Our target is the acyl carrier protein from Acidobacteriota, or perhaps one domain of it: MSESVSPEVLTRVLRTLAETQKLPFEQVTPEATFEQLNIDSLDGINILFALENEFDINIPDESARLVRNVRQLAEGVQKLINEKPAPAA
Against it we set a 64-residue minibinder, the template we start from: SREKVERALRRTRLLIRKVKKPSQREELEKLERRIEEVLEEDDEEEYEELIENLFEEVQRILNQ

This is the structural model for those sequences.
């Protein structure tokens, strides 16, 4: 099932990634791959933690391992938001 | 709120496995123990206090 990601979620994922990794906002695009951004496995865990904090979601490591670029990450985040039983703040 | 603390514990344990600097690992291990103690006490006030500060503390440790 493909998940449509809202512009709001995508923008917040991009911002969170740029802020967490201290990357220029212009380098963090939806098409940017994690390899292109020099994000290693430790960086990846930290990014997931930041996203879980930002969106109040639980991101399974197995799902995150399949993600190669920022758009796919944002799509996964949108799916998890849609699966939450009740909205939080 | 217990769910958020349990999630934080899981992330902390993963970070411990991945960090390369001994000082980062030592600090994360102290944090792991703090989280475990909070979960054992099962006190809602401690859950909220821990969660409020936890993310920033982890970021400081990782940016050493």
């Amino acid at each position: 099932m493909s998940e449509s990601v809202s512009p709001e979620v995508l923008t917040r994922v991009l911002r969170t990634l740029a802020e967490t990794q201290k990357l220029p906002f212009e380098q963090v695009t939806p098409e940017a791959t994690f390899e292109q951004l020099n994000i290693d496995s430790l960086d990846g865990i930290n990014i997931l933690f930041a996203l879980e904090n930002e969106f109040d979601i639980n991101i399974p490591d197995e799902s995150a391992r399949l993600v190669r670029n920022v758009r796919q990450l944002a799509e996964g985040v949108q799916k998890l938001i849609n699966e939450k039983p009740a909205p939080a703040a | 709120s217990r769910e958020k603390v349990e999630r934080a514990l899981r992330r902390t344990r993963l970070l411990i496995r991945k960090v390369k600097k001994p000082s980062q690992r030592e600090e994360l291990e102290k944090l792991e123990r703090r989280i475990e103690e909070v979960l054992e006490e099962d006190d809602e006030e401690e859950y909220e206090e821990l969660i409020e500060n936890l993310f920033e503390e982890v970021q400081r440790i990782l940016n050493q």
Every structure and every verdict here is a computer model's opinion of the interface; nothing has been measured at the bench.

Is binding gained or reduced with Q59->M? Residue 59 sits on the binder's third helix, where its glutamine hydrogen-bonds to the target's N46. Reduced, the model predicts. It can't place the variant reliably, so we have no new contacts to read. Methionine is greasy and can't replace the amide's hydrogen bond, which probably matters beside a polar asparagine. The template stays.

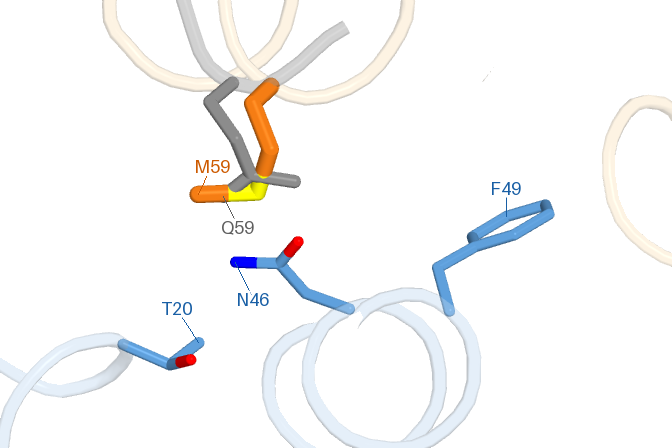
Q59->M near the target's T20, N46 and F49, with the old side chain in gray, the new one in orange and the target in blue. Throughout, dashed lines are the polar contacts of just the one model drawn; the description keeps to bonds found in a majority of the models.

May I ask you whether A8->V/R11->A/R33->E is predicted to bind less or more avidly than the template? On helix 1, A8 has no steady contact, while R11 rests against the target's L48 and F49, forms salt bridges with E52 and D61, and hydrogen-bonds to the backbone of I59. R33, on helix 2, touches nothing steadily. Less avidly, by prediction, and the template is kept. The variant's pose is too uncertain to interpret. Alanine can't supply R11's charge or length, a likely cause, but three mutations came together and none can be blamed alone.

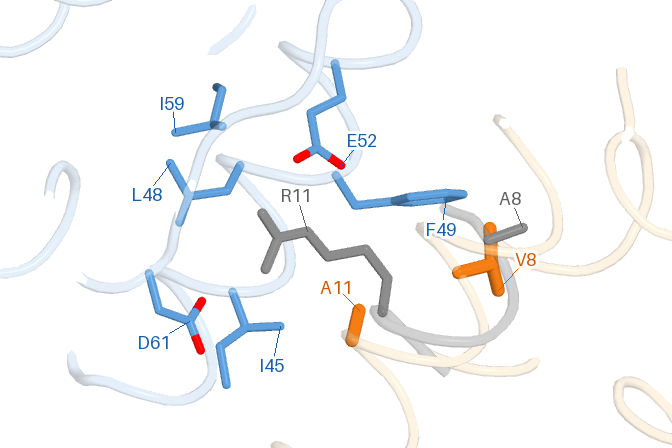
R11->A and A8->V near the target's I45, L48, F49, E52, I59 and D61.

Say what K4->S does to the interaction with the target. K4, near the start of helix 1, makes a salt bridge with the target's D56. It loosens the interaction, the model expects, so the template doesn't change. Again no dependable pose emerges. Serine is short and uncharged, so the likely cost is the attraction to that aspartate.

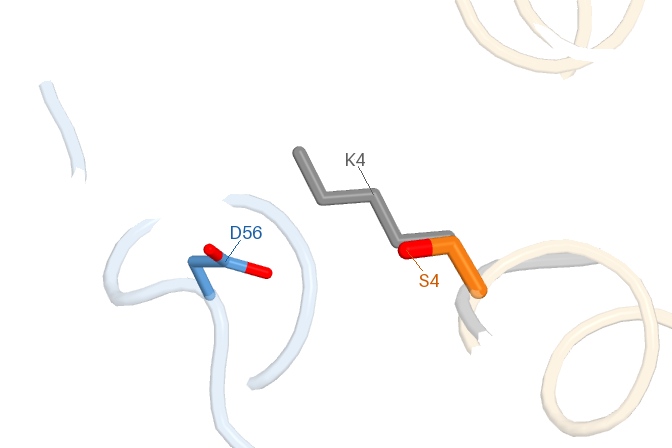
K4->S at the target's D56, with the variant laid onto the earlier design's pose.

Now R11 by itself: is binding gained or reduced with R11->E? Remember what the arginine does: two salt bridges, to the target's E52 and D61, a hydrogen bond to the backbone of I59, and contact with L48 and F49. Reduced, and by a large margin, in the model's estimate. The template survives, and the variant's contacts can't be trusted. Here the mutation stands alone, so the inference is cleaner: a negative side chain now faces two negative target residues, and attraction probably becomes repulsion.

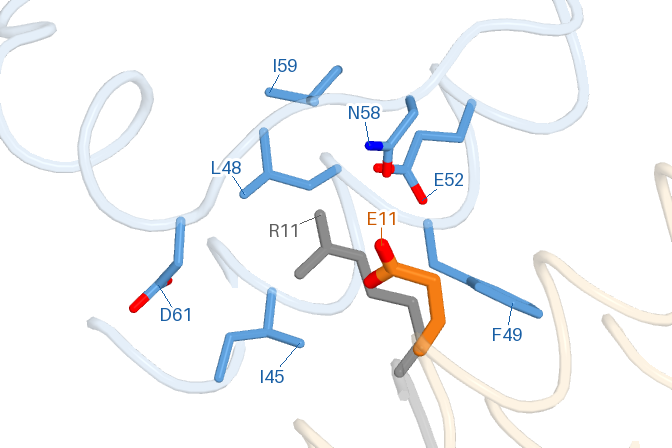
R11->E among the target's I45, L48, F49, E52, N58, I59 and D61.

Back to position 4. Is the K4->D variant predicted to bind the target less or more avidly than the template? The lysine, you'll recall, pairs with the target's D56. Less avidly, the model predicts, and we keep the lysine. The pose is unclear once more, but the chemistry is simple: aspartate facing aspartate puts like charges together, which likely hurts.

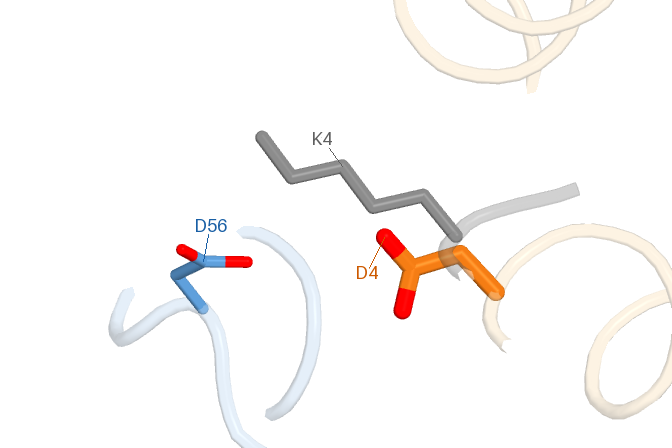
K4->D at the target's D56.

Say what V58->A does to the interaction. V58 is on helix 3, its side chain against the target's F49. It loosens it, according to the prediction, and the template stands. The model offers no firm placement for the variant. Alanine is smaller than valine, so it probably covers less of that phenylalanine.

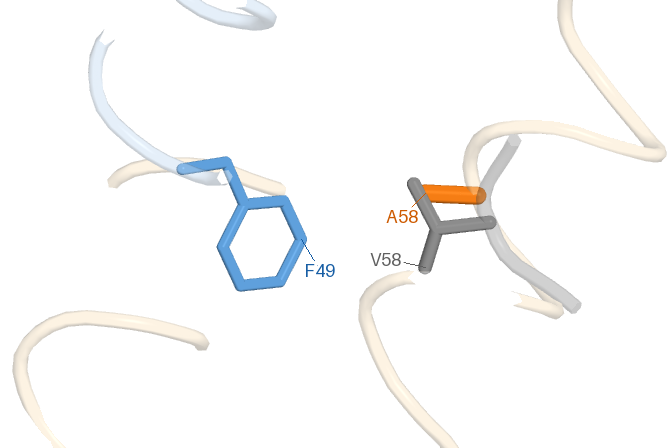
V58->A beside the target's F49.

Is binding gained or reduced with R11->F/L14->E? Both residues are on helix 1. R11 has the salt bridges and other contacts we have just met; L14 lies against the target's I45. Reduced, the model says, so neither mutation is carried forward. No trustworthy pose comes back. Phenylalanine keeps bulk but gives up the positive charge, which may be the trouble, yet this round can't separate it from the change at 14.

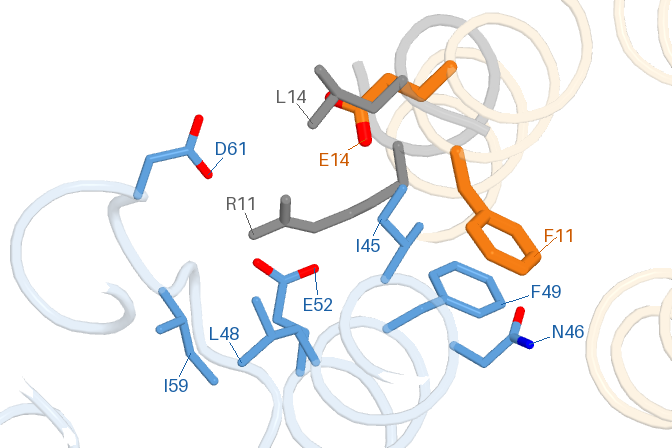
R11->F and L14->E near the target's I45, N46, L48, F49, E52, I59 and D61.

May I ask whether K4->R/R7->N is predicted to bind less or more avidly than the template? K4 has its salt bridge with the target's D56. R7, one turn along helix 1, also pairs with D56, hydrogen-bonds to the backbone of I57, and touches E52, I57 and N58. More avidly, by prediction, and this pair becomes the new template. R4 keeps the salt bridge, now lies against D56 and hydrogen-bonds to N58. N7 hydrogen-bonds to E52 and rests on N58. Arginine can pair with an acid and hydrogen-bond to a neighbor as well, which may outweigh what R7 gives up, though the two mutations share the credit.

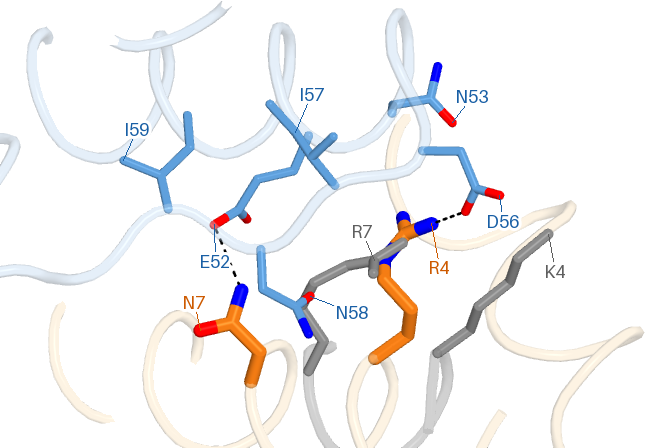
K4->R and R7->N near the target's E52, N53, D56, I57, N58 and I59.

Say what R4->E does to the interaction with the target. In the new template, R4 holds the target's D56 by charge and contact, and hydrogen-bonds to N58. It loosens it, with a large predicted drop, and R4 remains. The variant has no pose we can rely on. The likely reason is charge: glutamate would repel D56 where arginine attracts it.

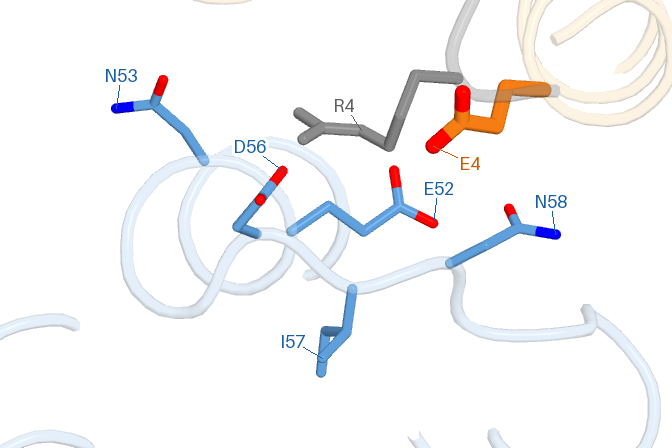
R4->E near the target's E52, N53, D56, I57 and N58.

Is binding gained or reduced with E3->D? E3, next door on helix 1, only grazes the target's N58. Gained, the model predicts, and D3 joins the template. The binder's backbone at residue 3 now hydrogen-bonds to N58, and at the far end of the binder N63 picks up a hydrogen bond to the target's K22. The charge is the same; aspartate is merely shorter, which perhaps lets the backbone come closer.

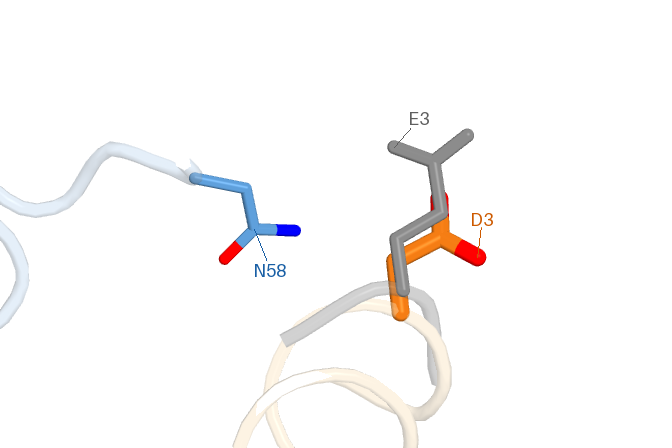
E3->D at the target's N58.

Is the R4->Q variant predicted to bind the target less or more avidly than the template? R4 still pairs with the target's D56 and lies against it. Far less avidly, in the model's view, so R4 stays. We get no clear pose to examine. Glutamine is polar but uncharged, so hydrogen-bonding ability alone probably can't replace the attraction to D56.

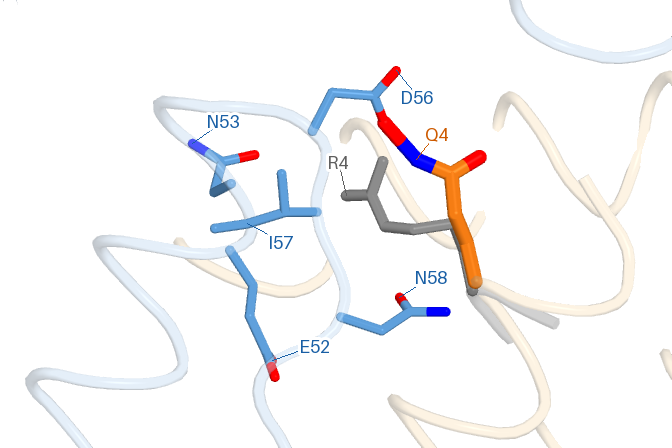
R4->Q near the target's E52, N53, D56, I57 and N58.

Then keep the charge and change its carrier: say what R4->K does to the interaction. The arginine's contacts with the target's D56 are as before. It loosens it, and the predicted loss is large, so the template is unchanged. K4 keeps the salt bridge but no longer rests against D56, and elsewhere R11 loses its contact with F49. So charge alone seems not to be enough here; arginine's broader, flatter charged group may suit the spot better.

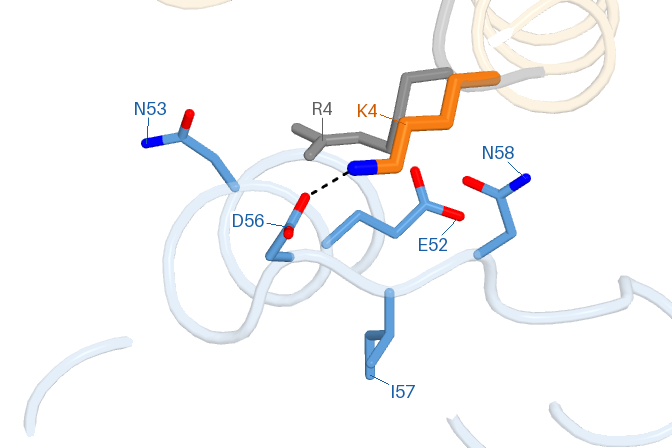
R4->K near the target's E52, N53, D56, I57 and N58.

Is binding gained or reduced with R10->K/F55->I/N63->Q? R10, on helix 1, makes a salt bridge with the target's D61. On helix 3, F55 covers F49, A50 and N53, and N63 hydrogen-bonds to K22. Greatly reduced, the model estimates, and all three are dropped. K10 and Q63 now only brush their old partners, I55 loses N53, and Q59 loses its hydrogen bond to N46. Contacts thin out at several points at once, which fits the fall, but we can't divide the blame.

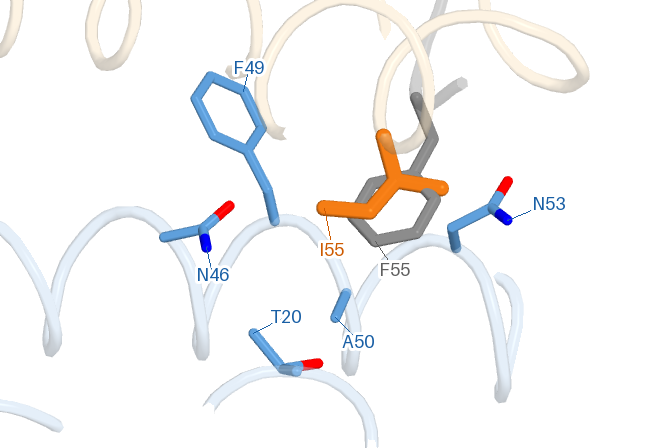
F55->I near the target's T20, N46, F49, A50 and N53.

May I ask whether D3->A/F55->L is predicted to bind less or more avidly than the template? D3 offers its backbone hydrogen bond to the target's N58, and F55 covers F49, A50 and N53. Far less avidly, by prediction, so both residues stay. A3 just skims N58, and L55, like isoleucine before it, misses N53. R4 no longer rests against D56 and N63 loses K22, though R11 gains I45. Leucine lacks phenylalanine's broad aromatic ring, a plausible part of the cost, but D3->A shares the round.

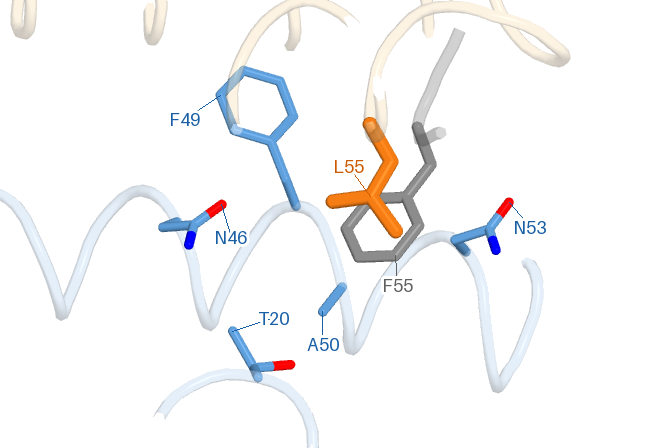
F55->L near the target's T20, N46, F49, A50 and N53.

Say what R4->H does to the interaction with the target. R4 is still paired with D56. It loosens it, the model predicts, and arginine holds its place. H4 turns to E52, with a hydrogen bond and contact, and touches N58, but it loses D56. D3's backbone bond to N58 goes too. There are gains: N7 reaches the backbone of I59, R11 meets I45, and L15 meets L42. They don't make up the difference, perhaps because histidine is shorter and often uncharged.

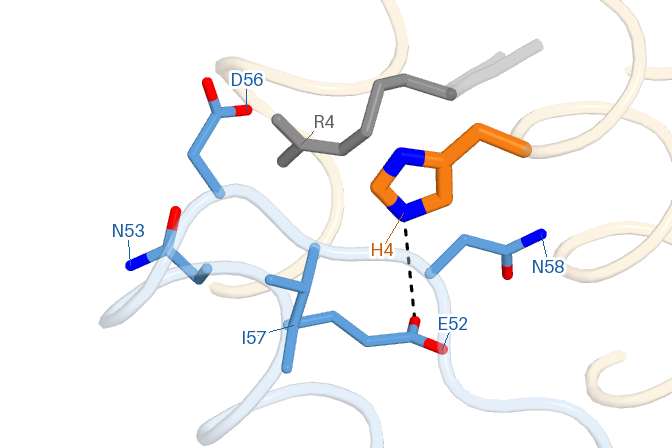
R4->H near the target's E52, N53, D56, I57 and N58.

Is binding gained or reduced with L14->E, this time alone? L14 lies against the target's I45. Gained, the model says, and E14 enters the template. It still touches I45, yet its negative charge sits close to the target's D61, which ought to be unfavorable. The contacts don't explain this gain. The result does make R11->F the likelier culprit in the earlier paired round, though the template has changed since then.

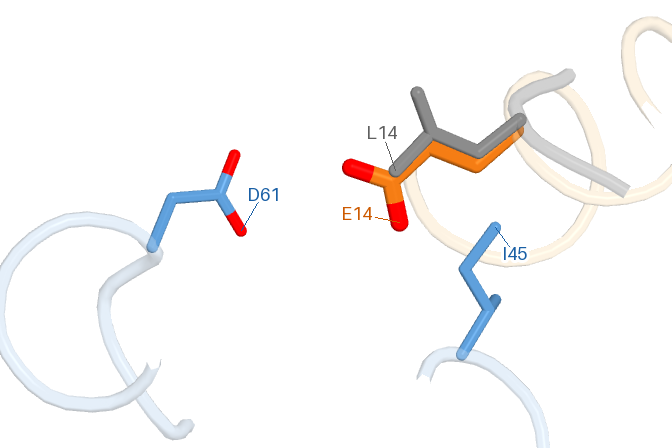
L14->E near the target's I45 and D61.

Is K18->L/V19->I/E41->K predicted to bind the target less or more avidly than the template? K18, at the end of helix 1, lies along the target's L42 and I45; V19, in the loop that follows, touches L42; E41, on helix 2, has no steady contact. More avidly, the model predicts, and all three are kept. L18 now meets S41 and L42 but not I45, I19 stays on L42, and K41 still touches nothing steadily. R4 adds a hydrogen bond to the backbone of I57. Greasier side chains beside L42 are a reasonable explanation, but the credit belongs to the set.

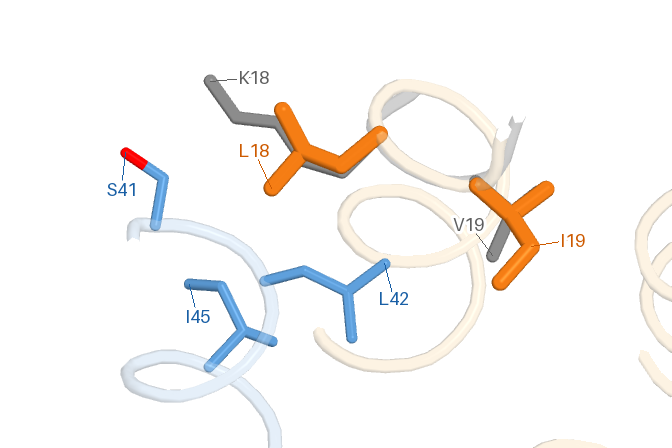
K18->L and V19->I near the target's S41, L42 and I45.

That leaves this last template as the best of all, predicted to bind far better than the starting design: SRDRVENALRRTRELIRLIKKPSQREELEKLERRIEEVLEKDDEEEYEELIENLFEEVQRILNQ

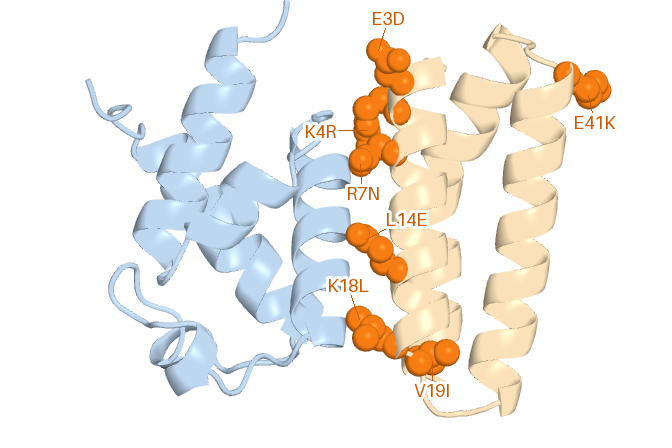
The whole final complex, with the target in pale blue, the binder in pale orange and the side chains that differ from the start as orange spheres.

So what does this target want from a binder? The predictions favor arginine at position 4, facing D56: serine and aspartate lose in place of the original lysine, and glutamate, glutamine, lysine and histidine all lose in place of the arginine. They favor arginine at 11 as well, between E52 and D61; glutamate there is predicted to be very costly on its own, while alanine and phenylalanine lose in company. Asparagine at 7 works alongside R4, and aspartate at 3 beats glutamate.

On helix 3, the predictions favor valine at 58 against F49 and glutamine at 59 for N46. An aromatic at 55 looks valuable, since isoleucine and leucine both appear in losing rounds, but never alone. Around L42, leucine at 18 and isoleucine at 19 look promising as part of a set.

What should you avoid? Above all, negative charge at 4 or 11, facing the target's acids. Don't stretch that into a rule for the whole helix, though: glutamate at 14 is predicted to help, even close to D61, and the contacts don't tell us why.